# Designing a minibinder for a peptidase inhibitor from Pilimelia terevasa

Our target is a peptidase inhibitor of family I36 from Pilimelia terevasa.

Target sequence: MNRVTKMTVGASALLALLAPAVPANAADSALGWDCPEGKSCYYDGHEGTGRFWVAPSCGSFDLGRMNPPQNDKLNSVRNRGSGKVHLYNWIGSWDHVANFYPDSAGNLPQSVSNIVDRVVIDC

Starting binder: MEEEKLSEEESRKLREEYYEKYGISEEVRRLIERNGPPEFYRYPTGETMHIFRKLTEEEAEALRRR

Predicted complex (target, then binder):
Amino acid sequence: MNRVTKMTVGASALLALLAPAVPANAADSALGWDCPEGKSCYYDGHEGTGRFWVAPSCGSFDLGRMNPPQNDKLNSVRNRGSGKVHLYNWIGSWDHVANFYPDSAGNLPQSVSNIVDRVVIDC
Amino acid sequence: MEEEKLSEEESRKLREEYYEKYGISEEVRRLIERNGPPEFYRYPTGETMHIFRKLTEEEAEALRRR
Repeated sequence: MNRVTKMTVGASALLALLAPAVPANAADSALGWDCPEGKSCYYDGHEGTGRFWVAPSCGSFDLGRMNPPQNDKLNSVRNRGSGKVHLYNWIGSWDHVANFYPDSAGNLPQSVSNIVDRVVIDC
Repeated sequence: MEEEKLSEEESRKLREEYYEKYGISEEVRRLIERNGPPEFYRYPTGETMHIFRKLTEEEAEALRRR
């Protein structure tokens, strides 16, 4: 579901040479999967790129109620925490999308990319 | 509702496609496969996704370098 932001599809591979010359010692790599130990991490891009949220605890979190809202942007997850992560989309009821067990990471398939509204993390 | 884990034969094919899609070097492929190759699951929609069941920090670092 695309509301307003069609411009996030800037992943045109036309300019493979545009990668900035990032010094190795200054690179907090935007290339993927940055996630603090013990936490679960949520990314706008595939392969753990574009981290927009690190869950503060176990529990239930409605991404659309955050400020600014963070629903409908999730494309990958890395779970370095001890609780199983459950992902849901709102379609008039909560529709289960995916799970990420402790230590797991992965990309959501295209059909459920950018639709997640709620994250539930087992305590 | 639940995704279904694919057979090893199907997973091997998709794993090769994943490696090519993201430009994963042979060196990084060997590291990942030594520690647990990515698994593949079929969603009710018919699409597949890969999951690293255990993505270690060593593997994450390697993937950043590709």

Nothing here is measured in the lab: the structures and the effects on binding are all computational predictions.

## Round 1

A note on R53→P: it sharply weakens predicted affinity for the target. The binder's R53 sits in a loop and rests against the target's Y101. Proline removes that long side chain and restricts the backbone, and either might explain why the model finds no convincing complex. The starting design remains our parent, the design we build on.

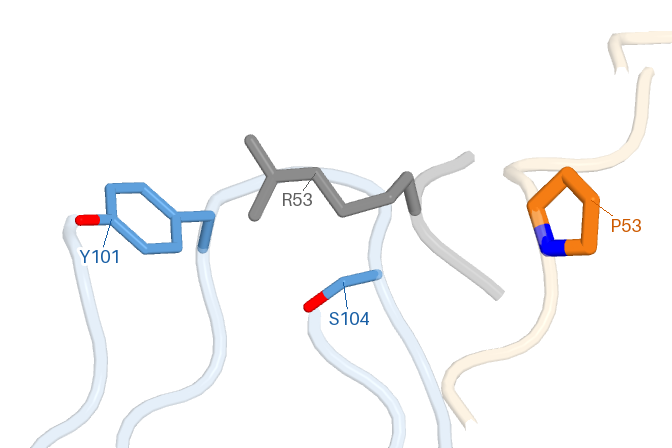
R53→P near target Y101 and S104, with the old side chain gray, the new one orange and target residues blue. Throughout, dashed lines are the polar contacts of just the one model drawn; a bond that most other predictions lack is treated as absent in the text.

## Round 2

Y43→Q likely disfavors complex formation, and heavily. From the binder's first strand, the tyrosine lies against target A98 and P109. Glutamine offers that nonpolar patch an amide in place of a broad ring, presumably a poor trade, and no reliable pose emerges.

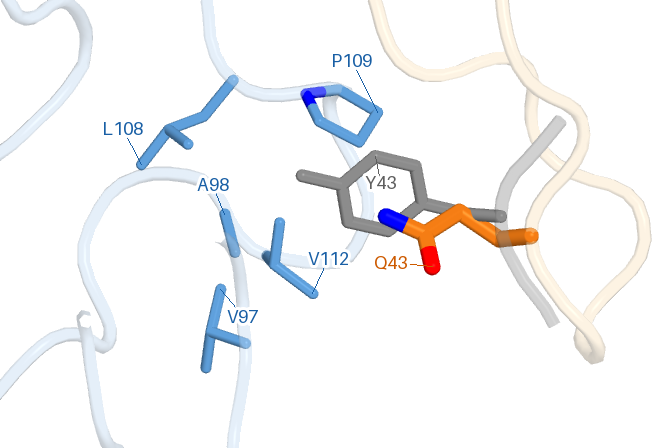
Y43→Q beside target V97, A98, L108, P109 and V112.

## Round 3

What Y18→K/R53→M/L55→R does to predicted binding, relative to the parent, is reduce it drastically. Binder Y18, in the first helix, hydrogen bonds to target E47. Binder L55, in a loop, nestles against target W33, R78 and A105. An arginine there might repel target R78, but with three edits and no trustworthy pose, we cannot assign blame.

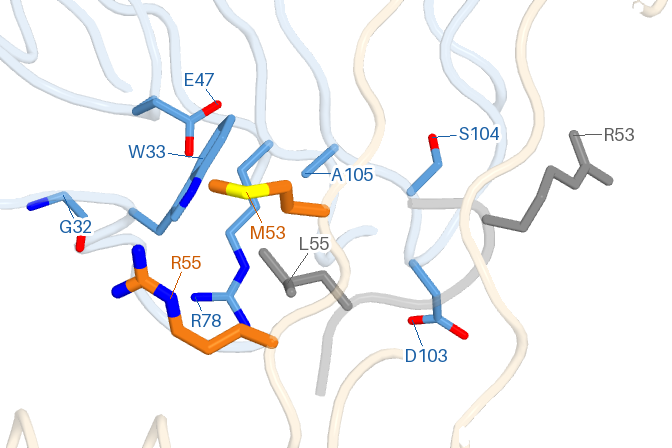
L55→R and R53→M, with target W33, R78, D103 and A105.

## Round 4

The E47→L/R53→N/R64→S form of the binder is predicted to grip the target far less tightly. The binder has its own E47, on its second strand, hydrogen bonding to target Q110 and S111. Leucine's side chain cannot do that. Serine is probably too short to replace binder R64's salt bridge from the third helix to target D34. No clear pose survives the combination.

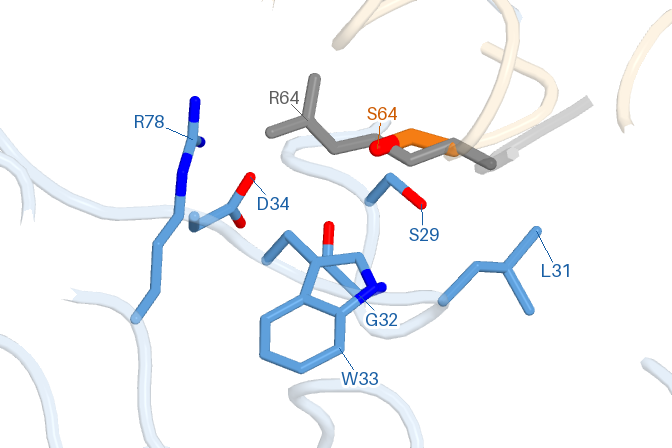
R64→S near target G32, W33, D34 and R78.

## Round 5

When introduced into this binder, Y43→F/R53→E/R64→K severely impairs predicted binding. Two edits look mild, keeping the ring at 43 and the charge at 64, while the third reverses the charge at 53. The model cannot place this variant with confidence, so we cannot tell which one matters.

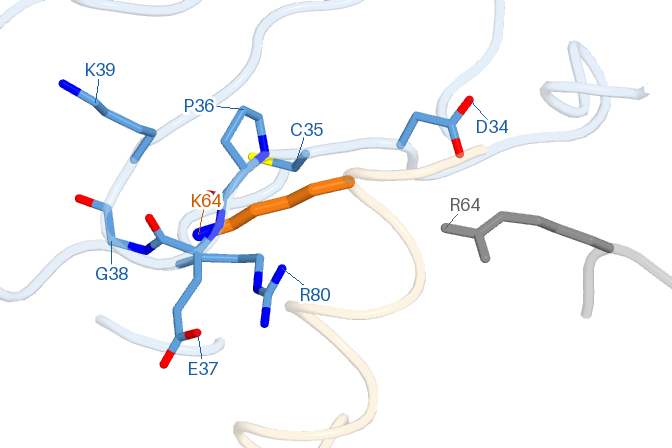
R64→K with target D34, E37, K39 and R80.

## Round 6

For E47→D/E57→Q/R66→Y, the prediction is much weaker affinity. Aspartate shortens the binder's reach toward target S111, and glutamine removes the charge that pairs binder E57 with target R78 and R80. The terminal R66 only grazes the target. The first two are the likelier suspects, though we have no dependable pose to check.

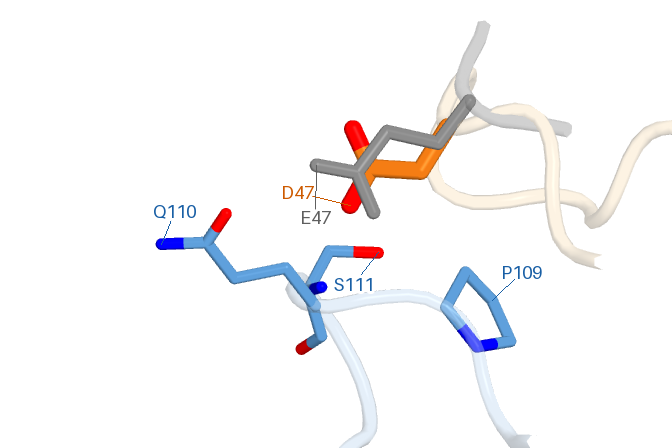
E47→D facing target P109, Q110 and S111.

## Round 7

E3→P/M49→T/L55→I likely favors complex formation, and strongly. On the binder's second strand, T49 gives up methionine's contact with target F100, keeps P109 and adds a hydrogen bond to the N107 backbone. Binder I55 still meets target W33, R78 and D103, but loses A105 and the hydrogen bond to R78.

P3 itself only brushes the target, yet just ahead of it, binder M1 and E2 gain hydrogen bonds at target D95 and H96. Perhaps proline steadies that tail, though no edit is tested alone. This becomes the parent.

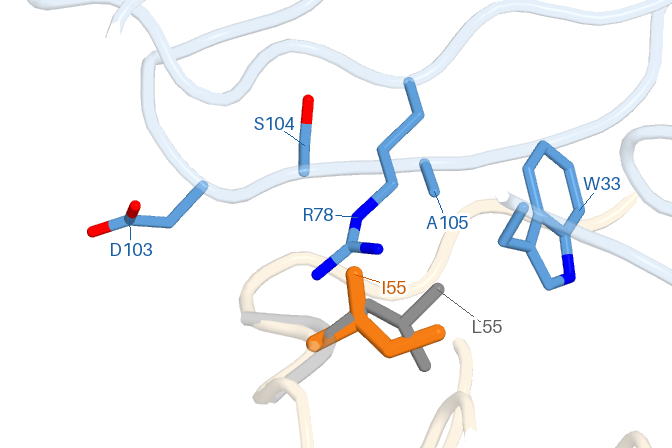
L55→I among target W33, R78, D103 and A105.

## Round 8

What H50→M does to predicted binding is improve it. The histidine, on the second strand, hydrogen bonds to target E47 and pairs backbones with target N107. Methionine only skims target A105 through N107, while binder F52 now settles against A105. The strand may sit better, but the contacts do not really explain the gain. We carry M50 forward.

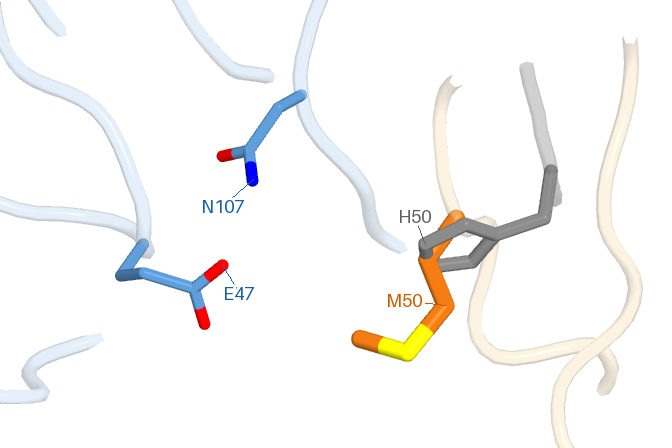
H50→M with target E47 and N107.

## Round 9

The M1→I/I55→V/R66→E form should, by the model, hold the target far less tightly. In the parent, binder M1 and I55 make backbone hydrogen bonds to target H96 and D103, respectively, and binder R66 leans on target L31. Side-chain swaps need not break backbone bonds, so the cause is unclear, and there is no reliable pose to inspect.

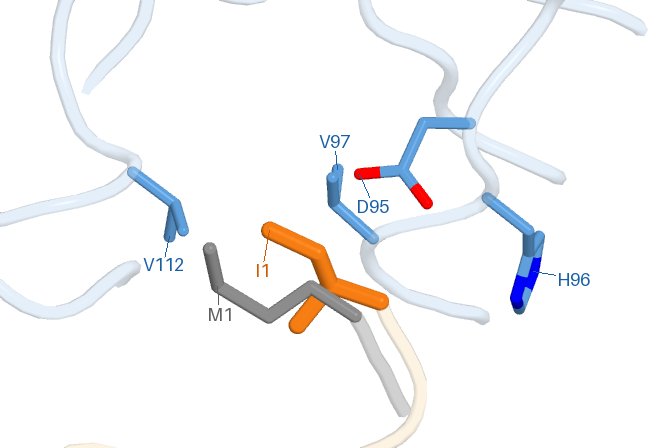
M1→I near target D95, H96, V97 and V112.

## Round 10

Introduced together, T49→M/R53→P/I55→L improve predicted binding. The restored M49 spreads across target A98, L108 and P109, and the restored L55 lies against target W33, R78 and A105, regaining its backbone hydrogen bond to R78. Better nonpolar packing is a plausible reason. P53, like the arginine in this parent, hardly engages the target.

This is our new parent, and it contains the very proline that fared so badly in round 1. The two variants differ only by E3→P and H50→M, so an edit's effect can depend on the rest of the binder.

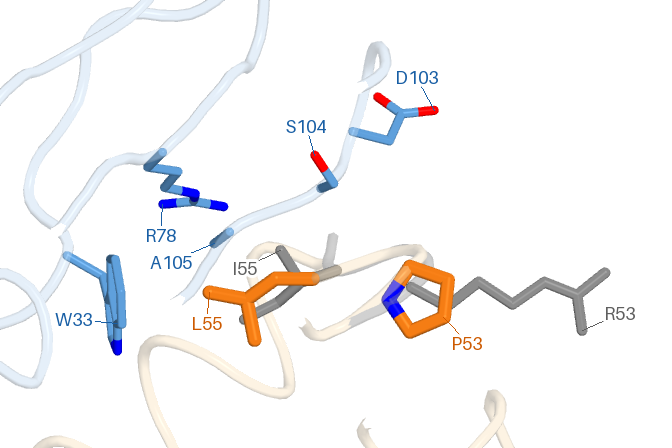
I55→L and R53→P, with target W33, R78, D103, S104 and A105.

## Round 11

A note on M49→E/K54→R/E57→L: predicted affinity falls steeply, with no credible pose. Binder position 49 now brings a charge to the nonpolar patch at target L108 and P109, and position 57 can no longer form salt bridges with target R78 and R80. Either could be costly. The loop edit at 54, beside target D103, keeps its charge.

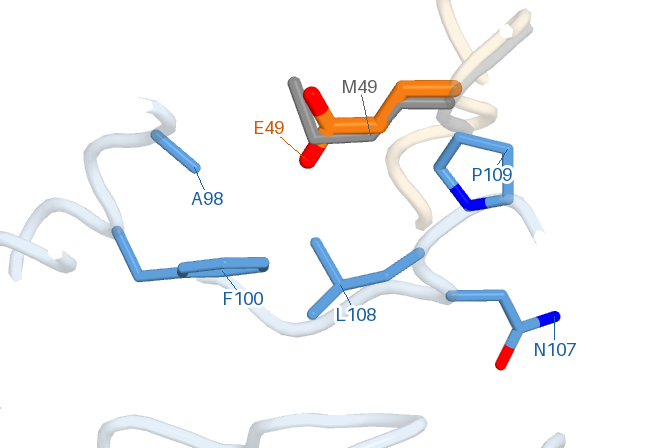
M49→E by target A98, F100, L108 and P109.

## Round 12

R30→E likely leaves complex formation unaffected. This position, in the binder's second helix, makes no lasting contact with the target before or after, which probably explains why reversing its charge matters so little. We keep the parent.

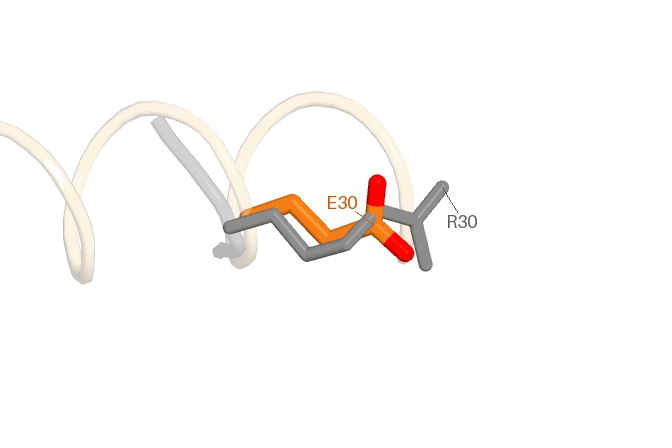
R30→E, with no target residue near enough to draw.

## Round 13

What T48→A/F52→L/P53→T does to computed binding is reduce it greatly. Binder T48 and P53 touch the target only lightly, while F52 pairs its backbone with target A105. Alanine and leucine may support the second strand less well than threonine and phenylalanine, but without a firm pose that is a guess.

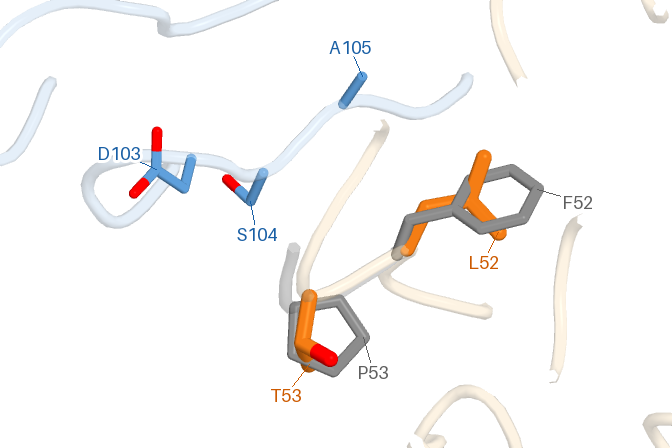
F52→L and P53→T near target D103, S104 and A105.

## Round 14

The E47→D form is predicted to grip the target much less tightly. The binder's glutamate lies against target P109 and S111 and hydrogen bonds to both the backbone and side chain of S111. Aspartate holds no steady contact, and the binder shifts position. The charge is the same and only one methylene is missing, so reach appears to matter.

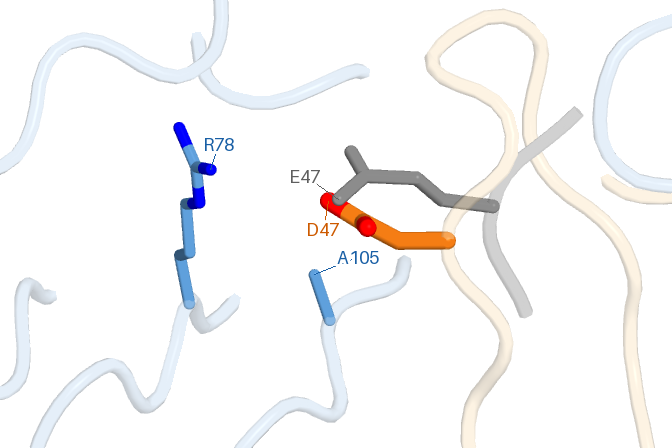
E47→D with the two binders superimposed, showing target R78 and A105.

## Round 15

When introduced into this binder, P53→S has essentially no effect on predicted binding. Both residues merely brush target P102, D103 and S104. In this parent, then, the loop does not seem to need proline's rigidity. The parent stays, with P53.

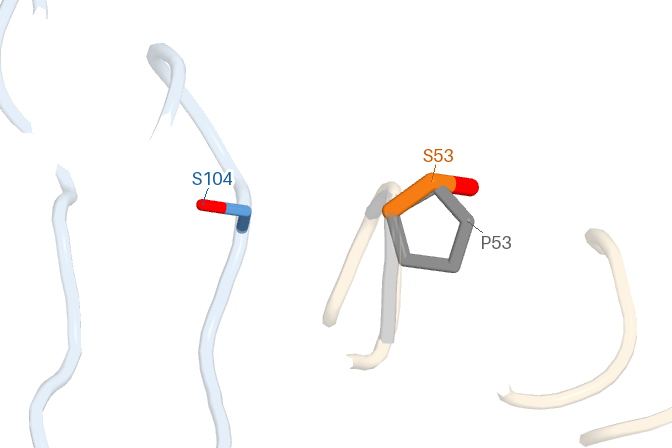
P53→S next to target S104.

## Round 16

For E2→A/Y18→H/K54→E, we see far weaker predicted affinity and no settled pose. Alanine cannot make binder E2's side-chain contacts with target H96, and histidine may not reach target E47 as tyrosine does. Glutamate at binder position 54 puts a like charge beside target D103. Any of the three could contribute.

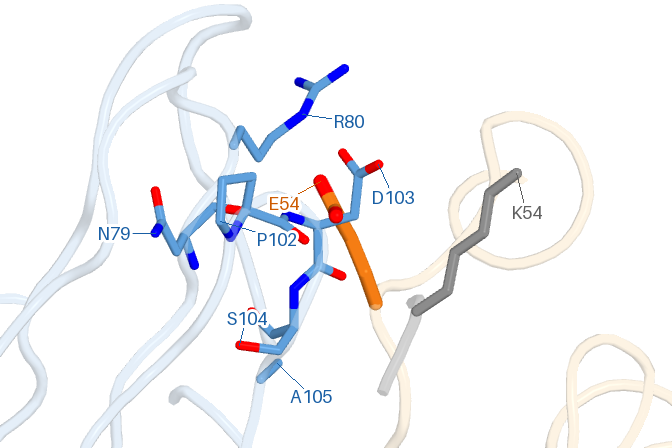
K54→E near target R80, P102, D103 and S104.

## Round 17

E47→Q likely disfavors complex formation by a wide margin, and the model cannot dock it convincingly. Glutamine has glutamate's length, but its neutral amide is a weaker hydrogen-bond acceptor for target S111. Taken with round 14, this suggests the site wants both the reach and the carboxylate.

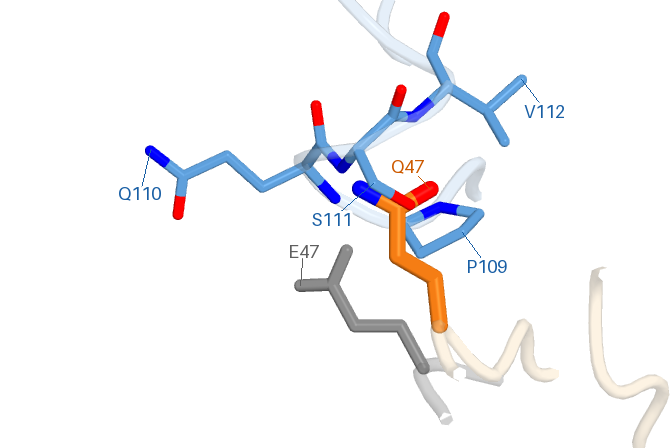
E47→Q facing target P109, Q110, S111 and V112.

## Round 18

What F52→D does to predicted binding is cut it sharply, leaving no reliable pose. The parent's contact here is a backbone hydrogen bond with target A105, which aspartate could make in principle. But aspartate is small, charged and poorly suited to strands, so the ring may be helping to hold the binder's strand in place.

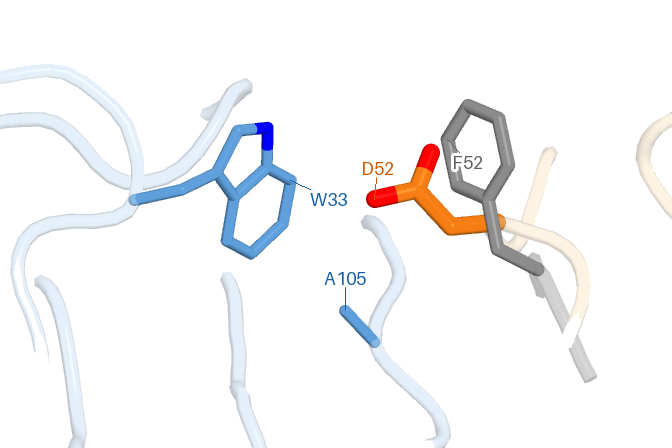
F52→D near target W33 and A105.

## Round 19

The E47→K/K54→P/A60→Y form is expected to hold the target far more loosely, and it finds no clear pose. Lysine removes the binder's carboxylate at target S111, proline constrains the loop by target D103, and tyrosine adds bulk to the third helix near target W33 and R78. Given the single edits at 47, the lysine alone could be enough.

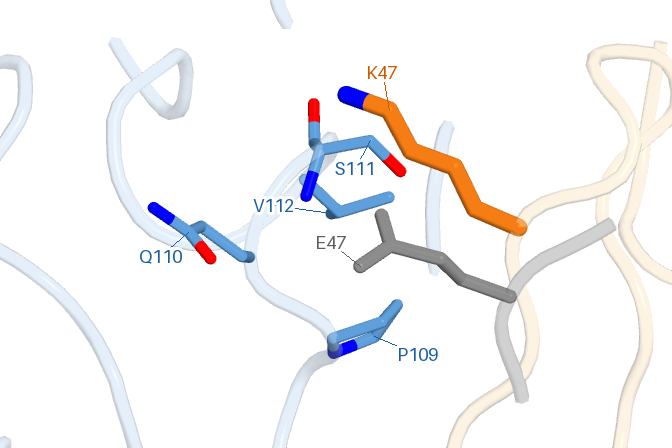
E47→K beside target P109, Q110, S111 and V112.

## What this target wants

Our best design comes from round 10. It differs from the start by E3→P/H50→M/R53→P, and is predicted to bind far better, with a confidently modelled interface.

Final binder: MEPEKLSEEESRKLREEYYEKYGISEEVRRLIERNGPPEFYRYPTGETMMIFPKLTEEEAEALRRR

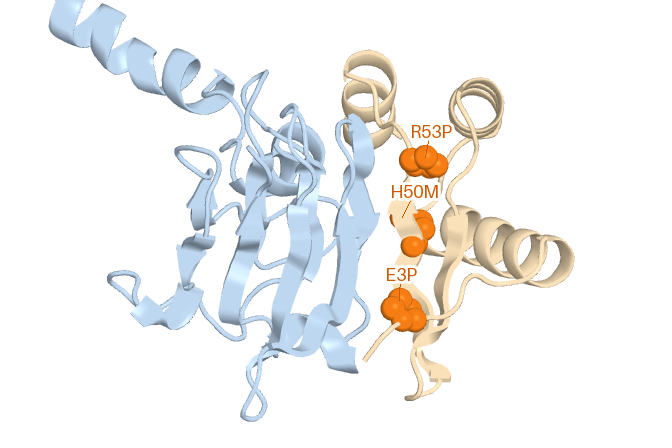
The whole final complex, with the target pale blue, the binder pale orange and side chains that differ from the start as orange spheres.

The predictions favor a binder that lays a strand along the target, pairing the backbones of binder M50 and F52 with target N107 and A105. Single edits point most clearly to glutamate at binder position 47, for target S111, and to keeping the aromatic residues at 43 and 52. Methionine is preferred to histidine at 50.

With less direct evidence, they favor nonpolar side chains at binder 49, against target L108 and P109, and at 55, against target W33. They also favor an acid at binder 57 for target R78 and R80, Y18 for target E47, and an N-terminus that hydrogen bonds to target D95 and H96.

The predictions argue against shortening or neutralizing binder E47, and against glutamine at 43 or aspartate at 52. Binder position 30 tolerates a charge reversal, while what position 53 accepts depends on the rest of the design.